The binder covers the exposed edge of a β-sheet, and a neighbouring patch of helix and loop, on a RuvC-like resolvase from Caudoviricetes. All structures and binding effects here come from computer modelling, not measurement.

The target sequence: MPRILAIDPSLTSTGIARIDRDATGNRWSADLYCIKSKPNGNTMQATHRRIAAILHEVRKELDRMPQAVAMEAPAFASNSGSAMSRSWLWGRIYDAAAGLGVPIYVVTTNQRMKYATGKGNTGKDGVLAAAIHQWPDVGIKGNDEADALIVGAVTCRAIGLPIDTWPAGHYPFLDKVQHS

The starting minibinder, 70 residues long: MRRRFEATVSPVALRDPRGRVRSVVVRVRLALEEDGEVVRTMLFRIEYPGPDRERARAEALREALEEARR

Computed backbone of the complex, before any changes:
């Protein structure tokens, strides 16, 4: 059964969606959770340990040998003091996934939002509401799980194995999703 | 620490253009609880041919629980 691992990197709450999608049948499943992390100091050594702990949990998912990995593209800029650390985490996760030798799909924030809502610049609540509407039994409690699942859903459709019913107007970008 | 799954099981009939039930799609949500808090959610969408909602519901729950325990 094809497995897609979707990762939405975040220092505080990395979203994980492990999606198993039957190649020939109608069955799919998704395992959703977040890797929680708190700051443990303000030194580079503390940041390194924090990132390493998050990466340790991600490697457990990579050890399950997904057939494809999906990641949200790194956000440039914020005026946040943690921008370097977020890029560092993202790069470490990408490197670990690349070590598997499977395709890595990189879904931009605008692609994720367009996929969920039909618009490229909607707010967090619009994306969450769209996810709840698409998967009403999910009990999605927050944006982190929703974002990971949507990134995974884009990737499932890009490989020909969709898990949603969104219309074609939601994914005009599909053939342009970056992948390795 | 005590772990358990809380389950929500939602069967939905899919109909052909003539209105006959072609299959039953069962959506299952399993919430893994640790000490009363939900720490993980598993979703399943499984389609069963034929019109038997109660059989589809029961089978989907069984498959979801079995998968969750791996």
């Amino acid at each position: 059964m094809p497995r897609i691992l979707a990762i939405d990197p975040s220092l505080t709450s990395t979203g994980i969606a492990r999606i198993d999608r039957d190649a020939t049948g109608n069955r799919w499943s998704a395992d959703l959770y977040c890797i929680k992390s708190k700051p443990n100091g303000n030194t580079m050594q503390a940041t390194h340990r924090r990132i390493a702990a998050i990466l340790h949990e991600v490697r457990k998912e990579l050890d399950r040998m997904p057939q494809a990995v999906a990641m949200e593209a790194p956000a440039f800029a914020s005026n946040s003091g943690s921008a370097m650390s977020r890029s560092w985490l993202w790069g470490r996760i990408y490197d670990a996934a690349a070590g598997l030798g499977v395709p890595i799909y990189v879904v931009t924030t605008n692609q994720r939002m367009k996929y969920a809502t039909g618009k490229g610049n909607t707010g967090k609540d619009g994306v969450l509401a769209a996810a709840i509407h698409q998967w009403p039994d999910v009990g999605i409690k927050g944006n982190d799980e929703a974002d990971a699942l949507i990134v995974g859903a884009v990737t499932c459709r890009a490989i020909g194995l969709p898990i949603d019913t969104w219309p074609a107007g939601h994914y005009p970008f599909l053939d342009k999703v970056q992948h390795s | 620490m005590r772990r358990r799954f809380e389950a929500t099981v939602s069967p939905v009939a899919l109909r052909d253009p003539r209105g006959r039930v072609r299959s039953v799609v069962v959506r299952v949500r399993l919430a893994l609880e640790e000490d009363g808090e939900v720490v993980r959610t598993m979703l399943f969408r499984i389609e069963y041919p034929g019109p038997d909602r109660e059989r589809a519901r029961a089978e989907a729950l069984r498959e979801a629980l079995e998968e969750a325990r791996r």

The binder's third strand extends the target's sheet: its Thr41, Leu43 and Arg45 form backbone hydrogen bonds with target Leu32, Ala30 and Trp28, respectively. Its first two strands reach the patch around target Asp137. Each step mutates the incumbent, the best binder so far, and is judged against it.

Problem. What happens with proline in place of Phe44, in the binder's third strand?

Solution. Computed binding goes down. Phe44 rests against target Ser29, whereas the mutant cannot be placed reliably. Proline lacks an amide hydrogen and restricts the backbone, so it probably distorts the pairing strand.

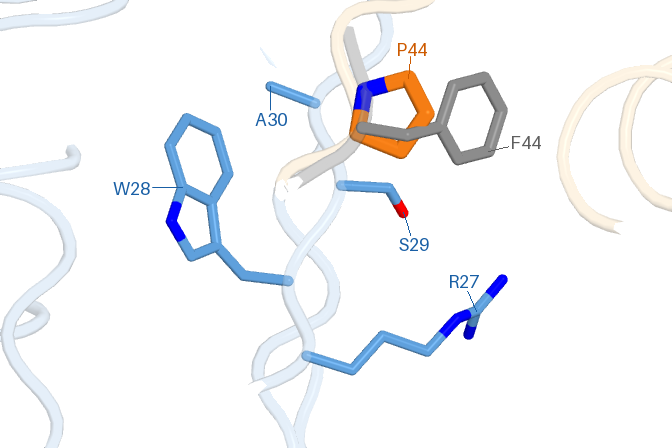
Proline (orange) in place of Phe44 (gray), overlaid on the earlier pose beside target Arg27 to Ala30 (blue). The close-ups each come from a single predicted structure, whose polar contacts are dashed; some don't hold up in repeat predictions, and the text doesn't count them.

Problem. Next door, how does glutamate fare in place of Leu43?

Solution. The modelled interface deteriorates, and no dependable pose emerges. Leucine nestles against target Ala30 and Val138, nonpolar neighbours that would probably give a carboxylate little in return for the water it sheds.

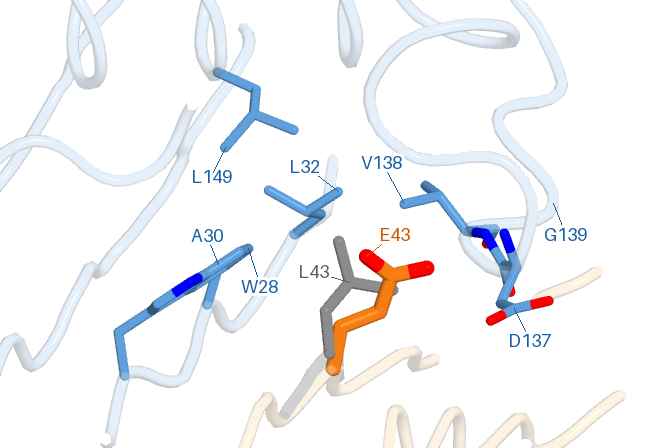
Glutamate in place of Leu43, overlaid on the earlier pose near target Ala30, Leu32 and Val138.

Problem. What about methionine in place of Arg40, earlier in that strand?

Solution. It is inferior by the score. Arginine lies against target Tyr33 and forms a salt bridge with Asp31, despite the nearby positive charges of Arg18 and Arg64. The mutant's placement is uncertain, but losing a polar partner for target Asp31 is a plausible cost.

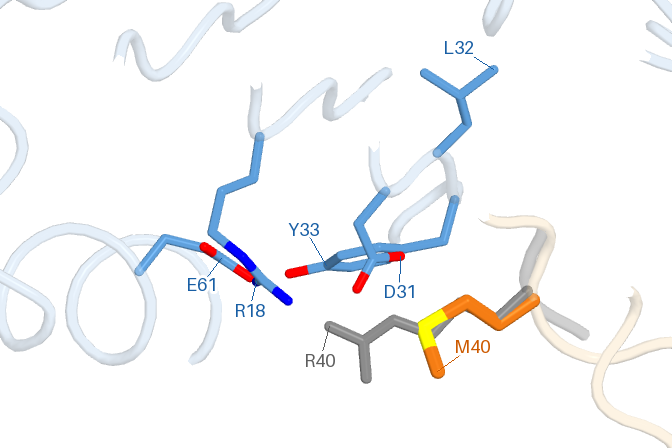
Methionine in place of Arg40, overlaid on the earlier pose near target Arg18, Asp31 and Tyr33.

Problem. What follows from combining asparagine in place of Arg29, lysine in place of Arg40, tyrosine in place of Glu47 and methionine in place of Glu63?

Solution. The modelled interaction gets weaker. In the incumbent, second-strand Arg29 hydrogen-bonds to the backbone of target Val138, Arg40 pairs with target Asp31, third-strand Glu47 bonds to target Asn26, and helical Glu63 pairs with target Arg27. With all four changed and no trustworthy pose, blame cannot be assigned.

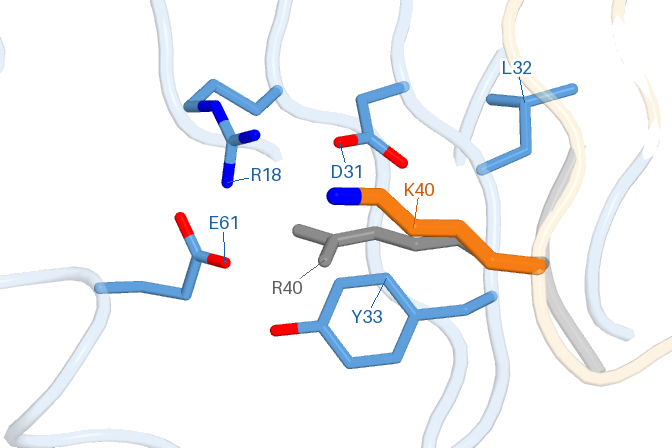
Lysine in place of Arg40, overlaid on the earlier pose near target Asp31 and Tyr33.

Problem. How does valine do in place of Arg40?

Solution. Computed binding falls, and the docking is unresolved. Valine suits strands, but its short hydrocarbon side chain cannot hydrogen-bond to target Asp31, which may explain the loss.

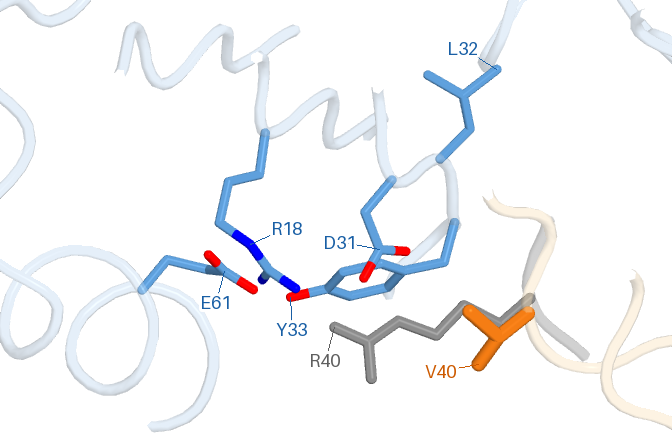
Valine in place of Arg40, overlaid on the earlier pose beside target Asp31 and Tyr33.

Problem. On the second strand, what does glutamine do in place of Arg27?

Solution. The mutant is inferior by the score and has no reliable placement. Arginine leans on target Asp137 and forms a salt bridge with it. Neutral, polar glutamine may replace neither the charge pairing nor the packing.

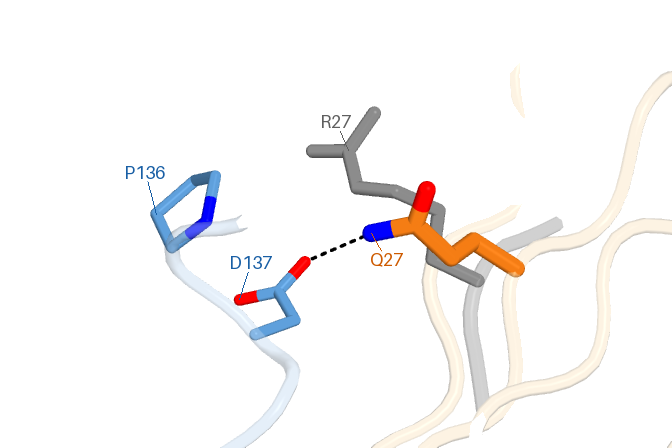
Glutamine in place of binder Arg27, with target Pro136 and Asp137.

Problem. What comes of leucine in place of Val39, on the third strand?

Solution. Computed binding stays about level. Both residues only graze target Tyr33, so the extra carbon seems to find nothing useful.

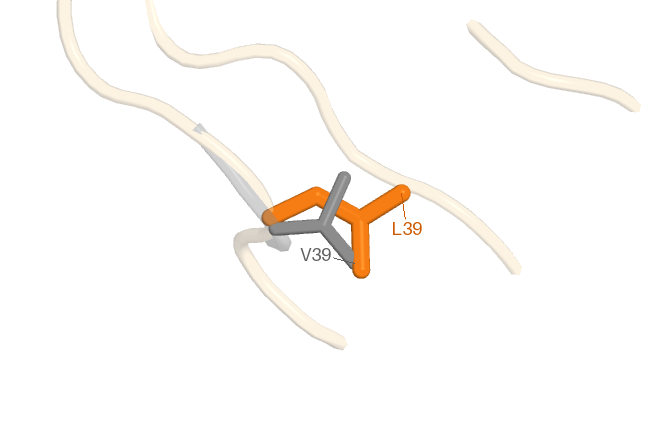
Leucine in place of Val39, with no target residue near enough to draw.

Problem. And lysine in place of Thr41?

Solution. The two are about equal by the score, so the starting design remains the incumbent. Threonine holds target Leu32 through its backbone, as lysine could in principle, but the mutant's pose is too uncertain to confirm this.

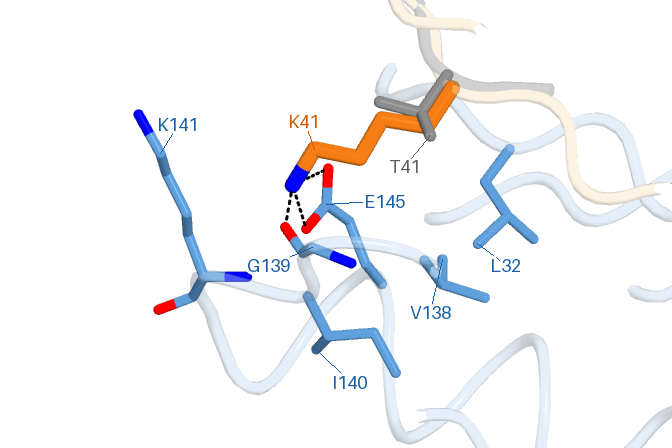
Lysine in place of Thr41, with target Leu32, Lys141 and Glu145.

Problem. On the first strand, what happens with lysine in place of Ser10?

Solution. Computed binding goes up sharply, and this mutant becomes the incumbent. Serine hydrogen-bonds to target Asp137, which lysine only brushes. Elsewhere, binder Arg40 no longer sits near the like-charged target Arg64. Attraction between lysine and aspartate may help, but the contacts do not fully explain so large a gain.

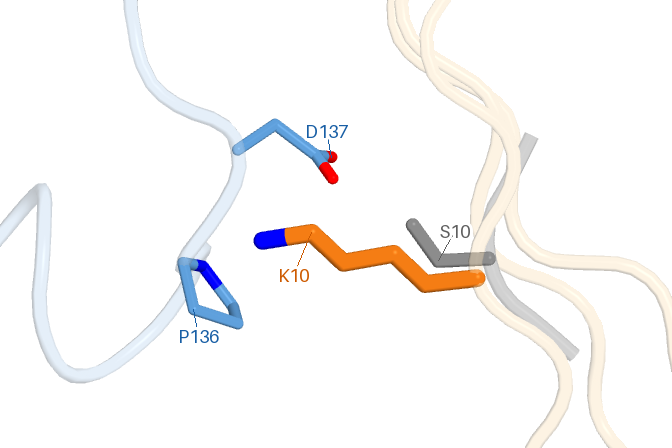
Lysine in place of Ser10, with target Pro136 and Asp137.

Problem. How does phenylalanine fare in place of Met42, midway along the pairing strand?

Solution. The modelled interface improves greatly, and Phe42 joins Lys10 in the incumbent. Methionine touches target Asp31, while the ring spans both Ser29 and Asp31, probably covering the sheet's face better. Binder Phe44 shifts from target Ser29 to Arg27, which also gains a salt bridge with binder Glu67. Binder Arg29 stops packing against target Asp137.

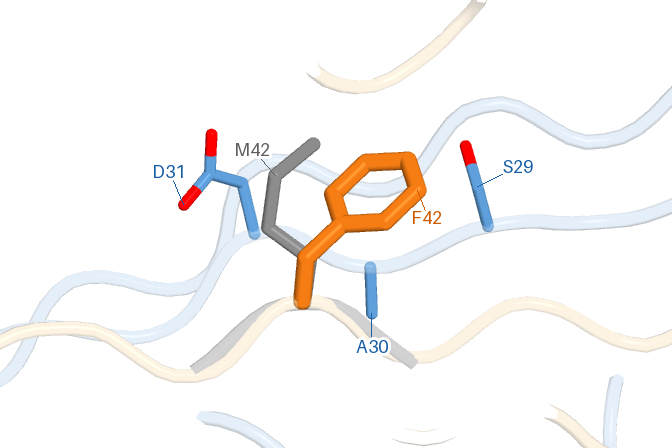
Phenylalanine in place of Met42, with target Ser29, Ala30 and Asp31.

Problem. What does glutamine do in place of Arg29?

Solution. The modelled interaction weakens, so arginine stays. Both residues hydrogen-bond to the backbone of target Val138 and Gly139, but glutamine packs only against Val138, where arginine also covers Gly139. The longer reach, or perhaps the charge, seems to matter.

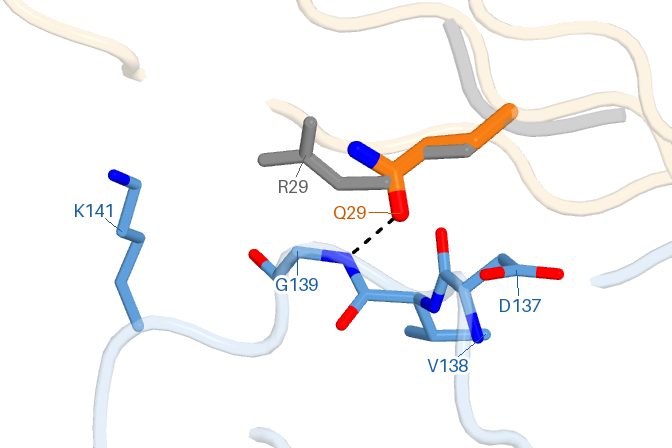
Glutamine in place of Arg29, with target Val138, Gly139 and Lys141.

Problem. What if glutamine in place of Arg29 comes with tyrosine in place of Phe42, lysine in place of Leu43 and glycine in place of Phe44?

Solution. The combination is far inferior by the score, with no credible pose. Lysine brings charge to where leucine meets target Ala30, Leu32 and Val138. Glycine removes the ring lying on target Arg27, and tyrosine adds a hydroxyl near target Ser29 and Asp31. Any of these could compound the cost of glutamine.

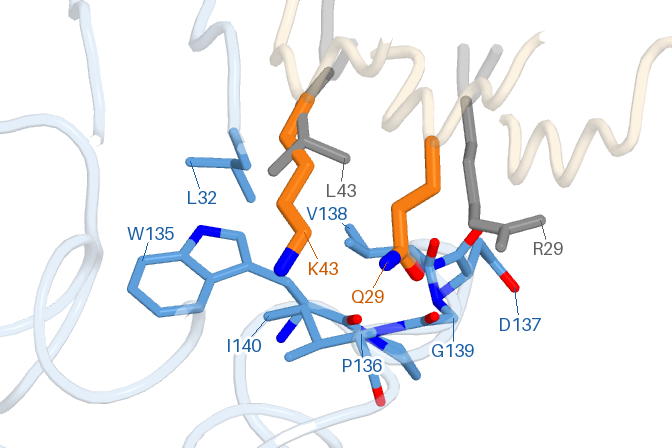
Lysine in place of Leu43 and glutamine in place of Arg29, overlaid on the earlier pose near target Leu32, Val138 and Gly139.

Problem. What results from methionine in place of Arg27, phenylalanine in place of Leu43, leucine in place of Phe44 and glutamine in place of Arg45?

Solution. The modelled interaction gets stronger, and all four mutations are carried forward. Binder Arg27 by now has no consistent partner, whereas Met27 rests on target Asp137 as binder Lys10 loses its packing there. Phe43 keeps target Val138 and trades side-chain contact with Ala30 and Leu32 for Trp28 and Asp137. Leu44 touches target Ser29 as well as Arg27. Gln45 gives up hydrogen bonds to the backbone of target Gly25 and Asn26 but still lies against Trp28. The strand pairing survives, and no single mutation can claim the gain.

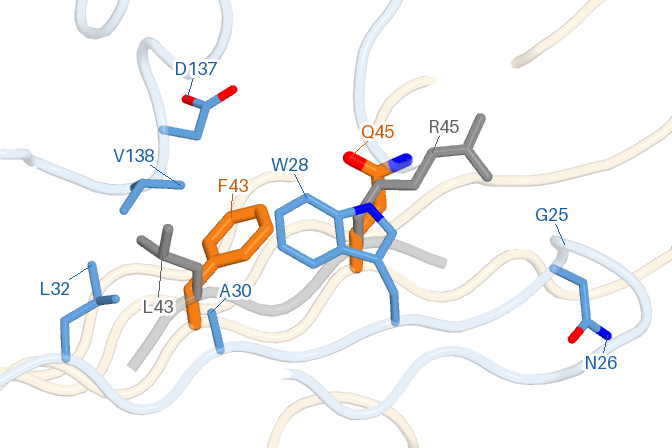
Phenylalanine in place of Leu43 and glutamine in place of Arg45, with target Asn26, Trp28, Ala30 and Val138.

Problem. How does isoleucine compare in place of Phe43?

Solution. Computed binding drops, so phenylalanine stays. Isoleucine retains target Trp28, Val138 and the backbone bond to Ala30, but touches Leu32 instead of Asp137. Binder Leu44 loses target Ser29, and binder Arg70 loses its backbone bond to target Arg64. New contacts from binder Lys10 to target Asp137 and binder Glu67 to target Ser29 apparently do not compensate. The broad ring probably fills this site better.

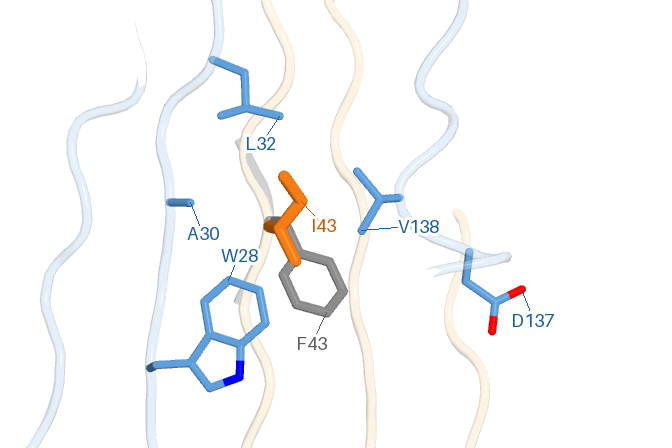
Isoleucine in place of Phe43, with target Trp28, Leu32, Asp137 and Val138.

Problem. What happens with tyrosine in place of Arg40?

Solution. The modelled interface holds roughly steady, and the incumbent keeps arginine. Tyrosine still lies against target Tyr33 and exchanges the salt bridge for hydrogen bonds to Asp31 and Arg18, removing a like-charge pairing. Binder Arg70 loses its bond to target Arg64. Although methionine and valine are tested in an earlier design, the comparison suggests that hydrogen bonding matters more here than charge.

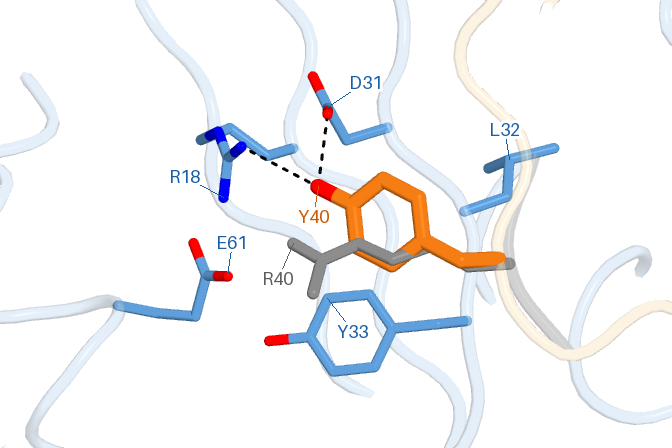
Tyrosine in place of Arg40, with target Arg18, Asp31 and Tyr33.

Problem. What about isoleucine in place of Val38, early in the third strand?

Solution. Computed binding hardly moves, and valine stays. Either residue rests against target Lys141, and the larger one finds no new partner.

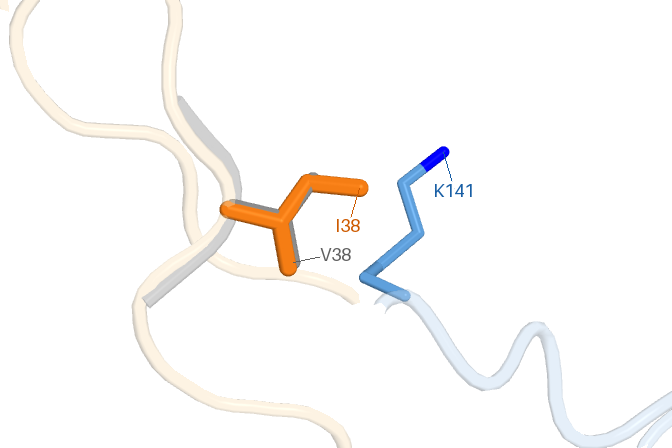
Isoleucine in place of Val38, with target Lys141.

The best design overall: MRRRFEATVKPVALRDPRGRVRSVVVMVRLALEEDGEVVRTFFLQIEYPGPDRERARAEALREALEEARR

It carries Lys10, Met27, Phe42, Phe43, Leu44 and Gln45. Its interface is predicted with confidence, and it is far superior to the start by the score.

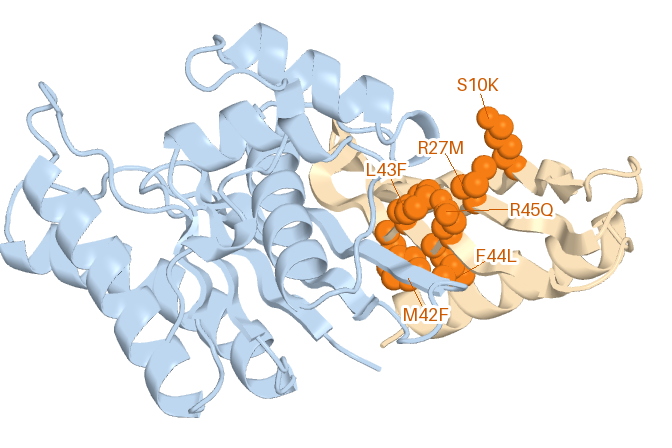
The whole final complex, with the target pale blue, the binder pale orange and the mutated side chains as orange spheres.

What, then, does this target want? The predictions favor a regular strand whose backbone at binder positions 41, 43, 45 and 47 pairs with target Leu32, Ala30, Trp28 and Asn26. They favor phenylalanine at 42, across target Ser29 and Asp31, and at 43, against target Trp28 and Val138. Position 40 appears to need a long hydrogen-bonding partner for target Asp31, such as arginine or tyrosine.

Around that strand, the predictions favor arginine at 29, along the backbone of target Val138 and Gly139, and lysine at 10, whose contact with target Asp137 varies between models but is a salt bridge in the final one. Binder Met27 also meets that aspartate, and binder Glu63 and Glu67 pair with target Arg27, though their separate contributions are untested. Conservative mutations at 38 and 39 make little difference. The models argue against proline at 44, a charged residue or isoleucine at 43, nonpolar side chains at 40, and glutamine at 27 or 29.